Client: My target is a phage head-tail joining protein domain-containing protein from Phycisphaerae bacterium RAS1, possibly just one domain of it: MNLHAALDLHRDTLRGLSTKVTYGRGTARVIVTAFRDATRSAEGDESGGVVSVRTDDWIVDRADLVLEGALIEPRAGDVIREAVDGGVNVYEVVAIAGQPPARPSGNDPRRLRIHTQWIATEAPS

The starting design is a 64-residue minibinder: QNRLNGYPIPIDVEKLEKLAKILKNFGVTVTVDIKEVDGYYELTFRYTFKDGSIDEETFLVPIQ

The two are predicted to dock like this:
Amino acid sequence: MNLHAALDLHRDTLRGLSTKVTYGRGTARVIVTAFRDATRSAEGDESGGVVSVRTDDWIVDRADLVLEGALIEPRAGDVIREAVDGGVNVYEVVAIAGQPPARPSGNDPRRLRIHTQWIATEAPS
Amino acid sequence: QNRLNGYPIPIDVEKLEKLAKILKNFGVTVTVDIKEVDGYYELTFRYTFKDGSIDEETFLVPIQ
Repeated sequence: MNLHAALDLHRDTLRGLSTKVTYGRGTARVIVTAFRDATRSAEGDESGGVVSVRTDDWIVDRADLVLEGALIEPRAGDVIREAVDGGVNVYEVVAIAGQPPARPSGNDPRRLRIHTQWIATEAPS
Repeated sequence: QNRLNGYPIPIDVEKLEKLAKILKNFGVTVTVDIKEVDGYYELTFRYTFKDGSIDEETFLVPIQ
């Protein structure tokens, strides 16, 4: 086994920490495997103070983002649905603090980091 | 036991350990830091290459 194969396999094994989520735009839906992460940034408030702004980030393979047969780029207003114990968490794709809705993830050009914020928890069924 | 540094992480720890040994033979050291944050485990995996360069990736695993 060569170095690149061992690195790829170690990283693929870490995908076992990922979850399946439903990515949606309008009525179009695709189920993707996503890694969870977070982004924190600082914003000024009205009093001149600084507040921390946090997004729930989802790292996905670019190739998996196919809606209605076409590769797409994430767009603000798109929705991620995550099934959890007793419900479905709903997250909206957002642009924050001058950041785009998504950006390349770290040193892996095959992956996107998608910035979201929780907007609802829907009841099961 | 499916424990990573004593934490109950739902992952194939044996496979990760085998791969880490292979990576070490190529001069790549894999380390992991785990802490509990707001109802999830925060895992930071670090790959340290022979030239001293570092690649890190962070995962959030829900507790329960």

Where does it sit?

Consultant: Its helix and central strand cover a helical, leucine-rich face of the target, including L3, L7, L9, H10, T13, L14 and L17. Its third strand runs beside target F35 to D37, with a backbone hydrogen bond from binder L60 to target R36. All structures and outcomes here are computed, and none has been tested experimentally. Each mutant is made from, and compared with, the template, meaning the best design so far.

Client: Binder I9, in a loop, only grazes target L17. What does I9→V do?

Consultant: It scores below the template. The mutant has no reliable placement on the target, and so faint an original contact hardly explains the drop.

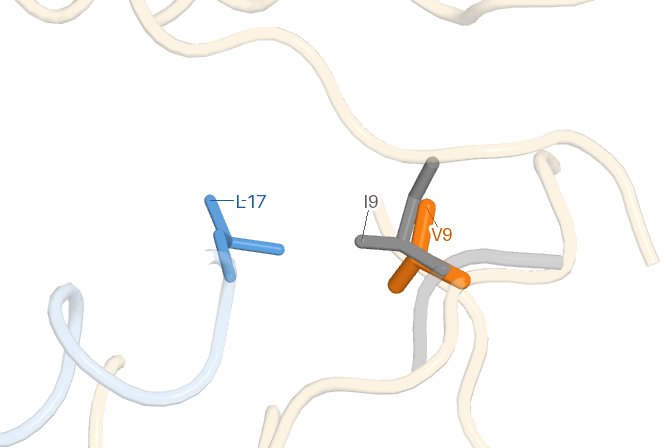
I9→V overlaid on the template's pose near target L17, with the old side chain gray, the new one orange and the target's residues blue. Each close-up shows one of several predicted models, with close polar atoms joined by dashes; some don't hold up in repeat predictions, and the text doesn't count them.

Client: Y47, on the binder's second strand, lies against target L7 and hydrogen-bonds to H10. What about Y47→W?

Consultant: That mutant is predicted to bind more weakly. Its pose is uncertain, but tryptophan is bulkier and lacks the hydroxyl, so it may fit poorly beside target H10.

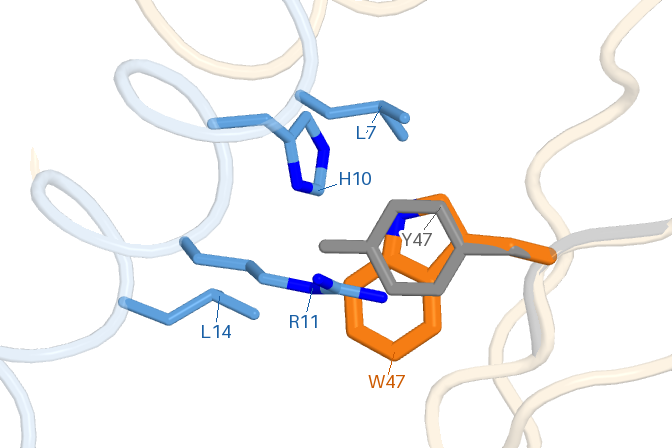
Y47→W overlaid on the template's pose, with target L7, H10, R11 and L14.

Client: Take D12→L, V61→F and Q64→N together. Binder V61 rests on target L17, while loop residues D12 and Q64 just brush target T13 and D85, respectively.

Consultant: The combination scores far below the template and has no dependable pose. Crowding at binder position 61 or losing the loop's charge could matter, but the replacements cannot be separated.

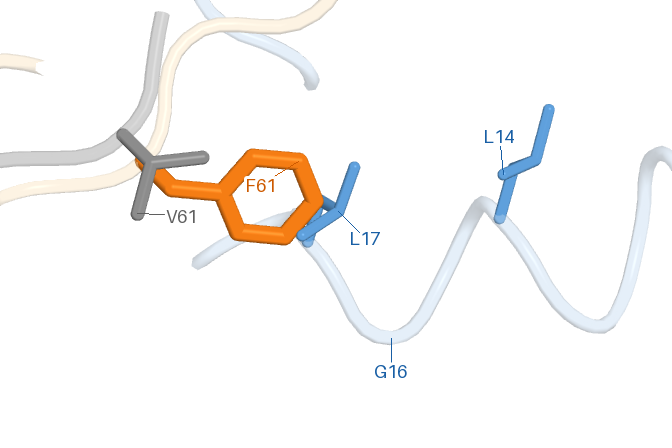
V61→F superimposed on the template's pose, near target L14, G16 and L17.

Client: In the binder's helix, L19 contacts target L9 and H10. How does L19→Y fare?

Consultant: It scores about level, and the template stays. Tyrosine touches the same residues, while binder T58 gains target D37 and binder K15 loses target T13. There seems to be room for a ring, but little reward.

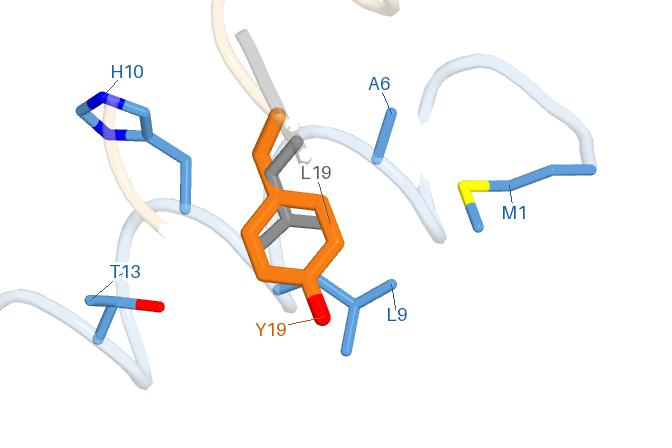
L19→Y beside target L9, H10 and T13.

Client: And I22→P? That helix residue only skims target M1 and A6.

Consultant: It underperforms in silico, with no trustworthy placement. Proline lacks the backbone hydrogen a helix needs, so it probably disturbs the helix that presents other interface residues.

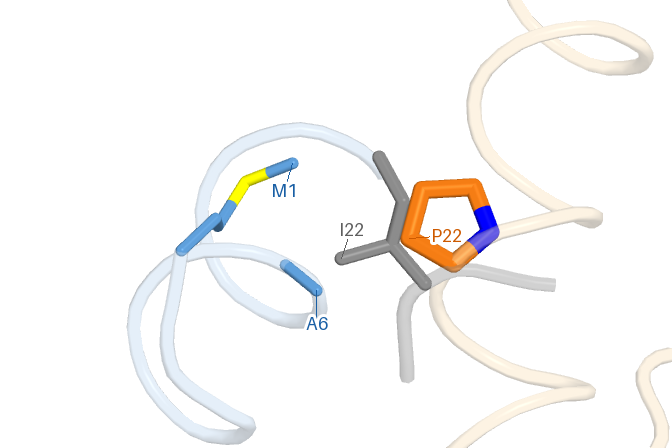
I22→P near target M1 and A6.

Client: E57, on the binder's third strand, forms a salt bridge with target R111. What happens with E57→T?

Consultant: Predicted binding is essentially unchanged, and E57 is retained. Threonine makes no lasting target contact, which suggests the bridge contributes little.

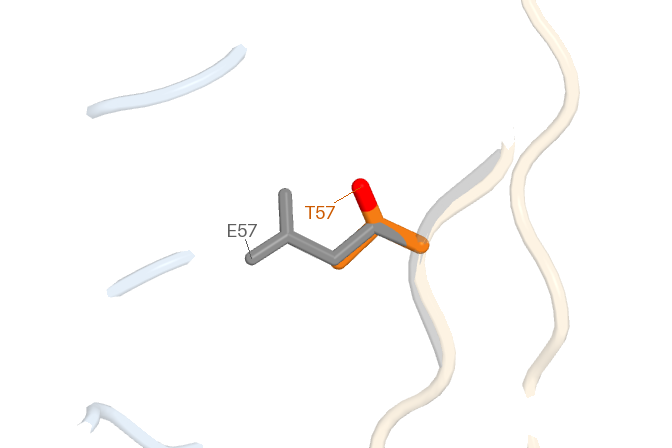
E57→T with the template overlaid on the mutant's pose, and no target residue close enough to draw.

Client: What of F26→R, L43→A and Q64→N? Binder F26, in the helix, meets target N2 and L3. Binder L43 and Q64 lightly touch target L17 and D85, respectively.

Consultant: This mutant scores below the template and cannot be placed reliably. Trading an aromatic ring for a charge, or shrinking a strand leucine, could each cost hydrophobic packing.

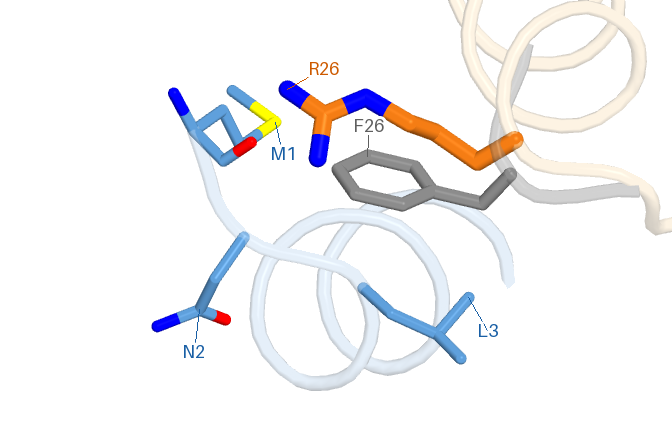
F26→R overlaid on the template's pose, with target M1, N2 and L3.

Client: Now I11→M, L16→V and D55→G. Binder I11 touches target L14 and L17, binder L16 touches target H10, T13 and L14, and binder D55 pairs with target R11.

Consultant: Together they are predicted to bind much more weakly, and no clear pose emerges. Packing around target L14 may suffer, and glycine may loosen the third strand, but no single cause is isolated.

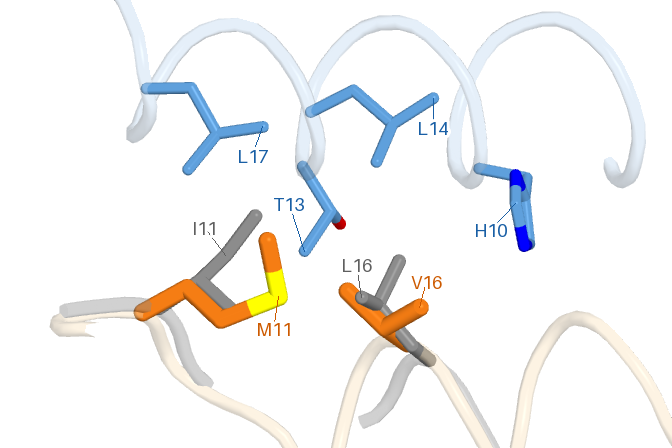
L16→V and I11→M overlaid on the template's pose, with target H10, T13, L14 and L17.

Client: What if the only replacement is D55→N, at that salt bridge to target R11?

Consultant: It performs much like the template in silico and is not adopted. Asparagine keeps only a glancing contact with target R11, so this charge pair also looks dispensable.

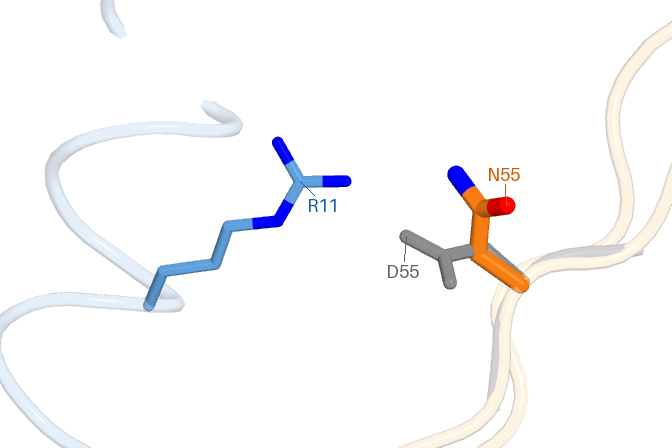
D55→N near target R11, with the template overlaid on the mutant's pose.

Client: Back to binder L19, against target L9 and H10. What does L19→T do?

Consultant: It scores above the template and takes its place. Threonine keeps both contacts and adds target T13. Binder F26 and T58 gain target A6 and D37, respectively, though binder L16 loses target L14. A compact, partly polar side chain may suit the neighbouring histidine and threonine.

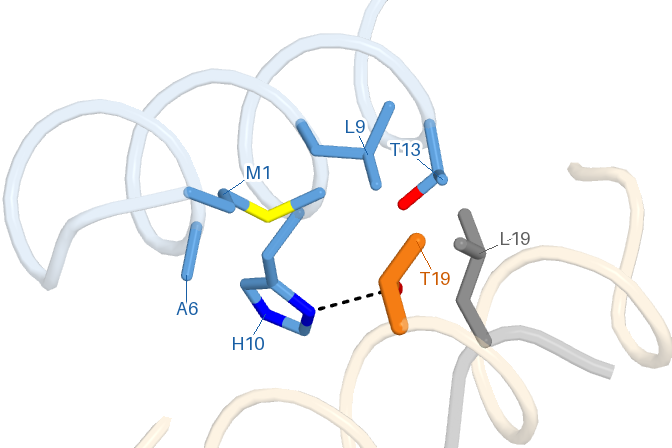
L19→T beside target L9, H10 and T13.

Client: One helical turn along, binder L23 sits against target A6, L7 and H10. And L23→T?

Consultant: The two score about the same, so L23 stays. Threonine keeps target A6 and L7, but both it and binder L16 lose H10. Binder V28 gains target L3 and binder D55 hydrogen-bonds to target N107, perhaps compensating.

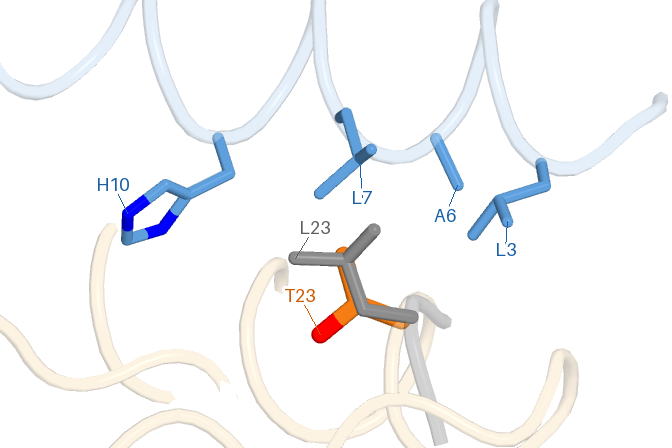
L23→T among target L3, A6, L7 and H10.

Client: In this template, helix residue L16 leans on target H10. How about L16→Y?

Consultant: It is predicted to bind much more tightly and becomes the template. Tyrosine spans target H10 and L14. Binder V30 gains target H10 and binder F45 gains target L17, although binder F59 loses target L14. The broad ring probably fills the space between histidine and leucine more completely.

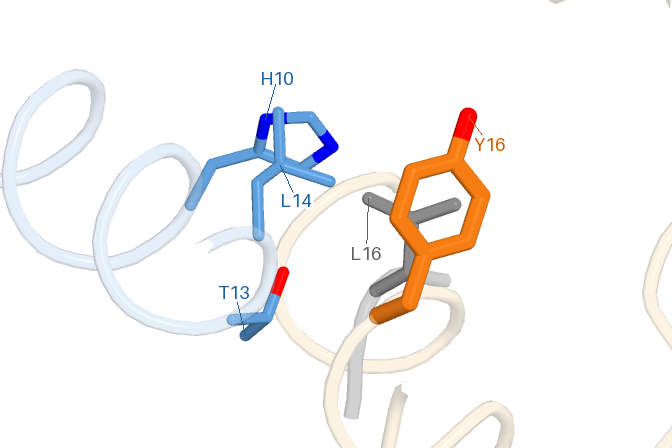
L16→Y with target H10, T13 and L14.

Client: Consider I9→V, V28→L and T58→R. All the old contacts are faint: binder I9 with target L17, first-strand V28 with target L3, and third-strand T58 with target R36 and D37.

Consultant: This mutant outperforms the template in silico, and all three replacements carry forward. Binder L28 nestles against target L3 and L7. Binder R58 forms a salt bridge with target D37 and hydrogen-bonds to the backbone of A38. Binder V9 has no stable contact, P10 gains target G16, and F49 loses target L7. Since I9→V alone scores below the starting design, the longer side chains at 28 and 58 are likelier contributors, though neither is isolated.

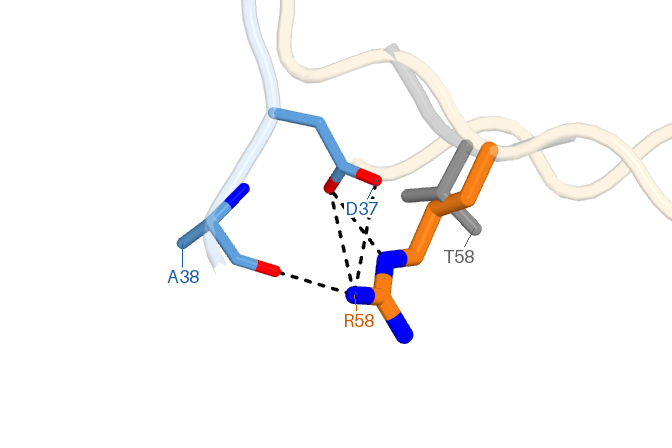
T58→R beside target D37 and A38.

Client: Next come P10→N, L28→K and F59→P. Binder P10 contacts target G16 and L17, binder L28 target L3 and L7, and binder F59 target F35 and I59.

Consultant: The result scores far below the template. Binder N10 only brushes target G16. Binder K28 keeps target L7 and hydrogen-bonds to the G106 backbone, but brings its positive charge near target R11. Binder P59 touches target L17 instead, and despite new contacts elsewhere, binder L60 loses its packing against target R36 and D37. Charge repulsion and a proline-distorted strand are both plausible causes.

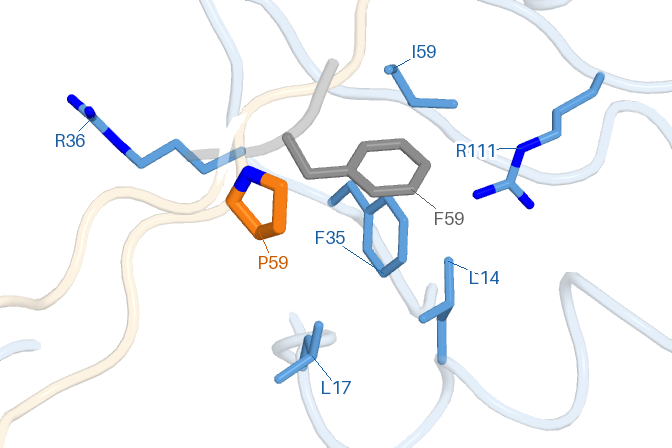
F59→P with target residues including L17, F35, R36 and I59.

Client: What about K15→Q, F45→L and L60→Y? Binder K15 touches target T13, and binder F45 covers target L14 and L17. Binder L60 lies along target R36 and D37, making that backbone hydrogen bond.

Consultant: They underperform by a wide margin in silico. Binder Q15 and Y60 only graze the old partners, and L45 keeps just target L14. Binder F59 picks up target L14 and L17, but binder P10, Y40 and Y47 lose packing. The interface seems to loosen in several places, so blame cannot be assigned.

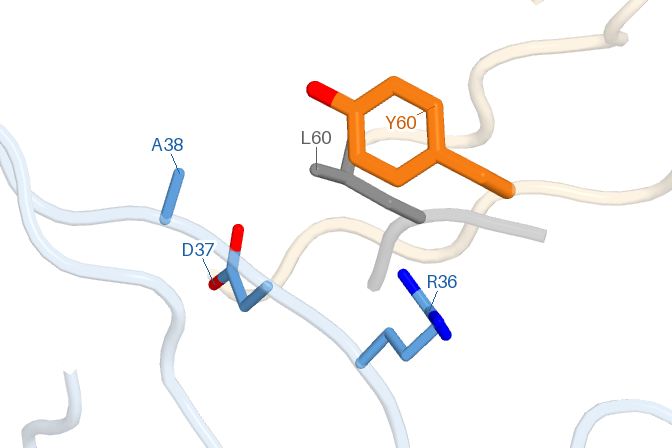
L60→Y alongside target R36, D37 and A38.

Client: And F45→Y alone, on the binder's second strand over target L14 and L17?

Consultant: Much weaker binding is predicted. Tyrosine keeps both leucines and adds target H10, yet binder I11 and Y16 lose target L14, and binder L28 loses target L3. The hydroxyl may be hard to accommodate in this greasy patch, displacing its neighbours.

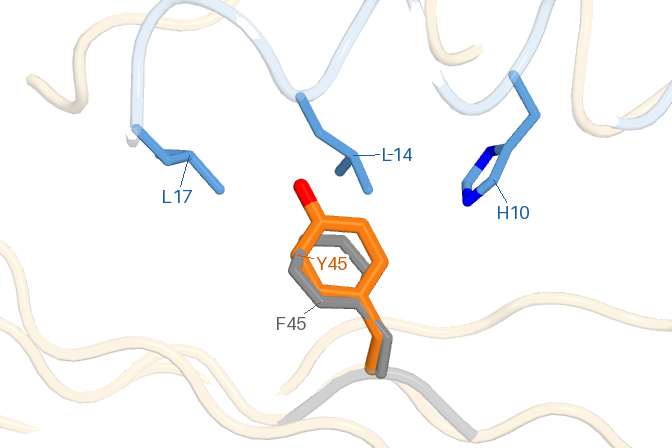
F45→Y with target H10, L14 and L17.

Client: Suppose T19→F, F26→P and R58→T are combined. Binder T19 touches target L9, H10 and T13, and in this template hydrogen-bonds to H10. Binder F26 covers target M1, N2, L3 and A6, and binder R58 engages target D37 and A38.

Consultant: That mutant scores far below the template, with no credible pose. It removes a hydrogen-bonding hydroxyl, puts proline in the helix and gives up a salt bridge, any of which might contribute.

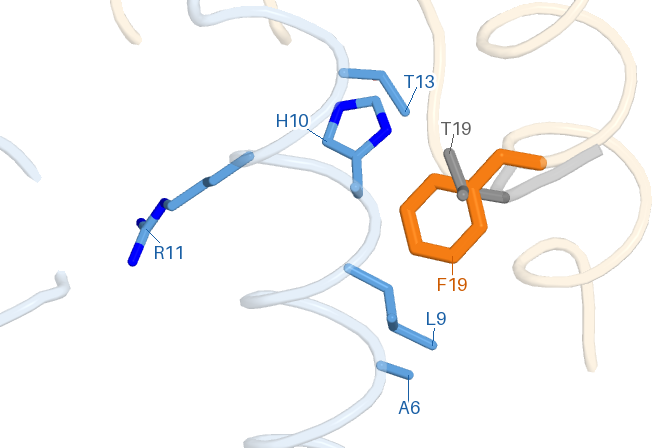
T19→F overlaid on the template's pose, near target A6, L9, H10 and T13.

Client: Third-strand V61 rests on target L17. What does V61→Y do?

Consultant: It scores on a par with the template, which is kept. Tyrosine still touches target L17, apparently gaining nothing from its size. This also makes ring bulk at position 61 a doubtful explanation for the earlier mutant containing V61→F.

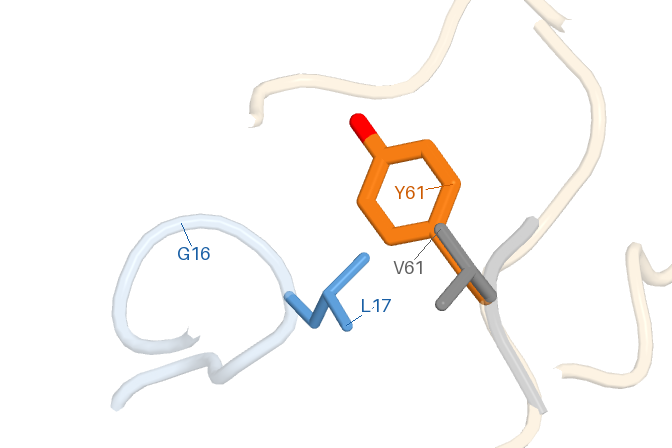
V61→Y near target G16 and L17.

Client: Which design comes out best overall?

Consultant: The one carrying I9→V, L16→Y, L19→T, V28→L and T58→R. It scores far above the start, and its interface is predicted with confidence: QNRLNGYPVPIDVEKYEKTAKILKNFGLTVTVDIKEVDGYYELTFRYTFKDGSIDEERFLVPIQ

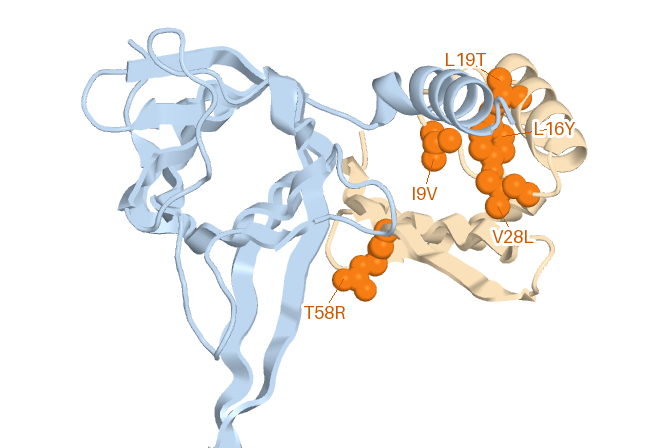
The whole final complex, with the target pale blue, the binder pale orange and side chains that differ from the start as orange spheres.

Client: So what does this target want from a binder?

Consultant: The predictions favor hydrophobic cover for its helical leucines, with polar partners around target H10. In the binder, the best-supported choices are tyrosine at 16, spanning target H10 and L14, and a small hydroxyl-bearing threonine at 19. Phenylalanine is favored over tyrosine at 45, and tyrosine over tryptophan at 47, where it hydrogen-bonds to target H10.

Binder I11, F26 and L28 extend the nonpolar cover. On the third strand, positive R58 meets target D37, aromatic F59 meets target F35, and L60 pairs with the backbone of target R36. Support for these comes only from modelled contacts and combined replacements. Binder positions 23 and 61 look more tolerant, and the salt bridges from D55 and E57 each appear optional.

The predictions argue against proline in the binder's helix and against shortening I9 on its own. Less certainly, they also disfavor proline in the third strand and a positive charge at binder position 28, near target R11.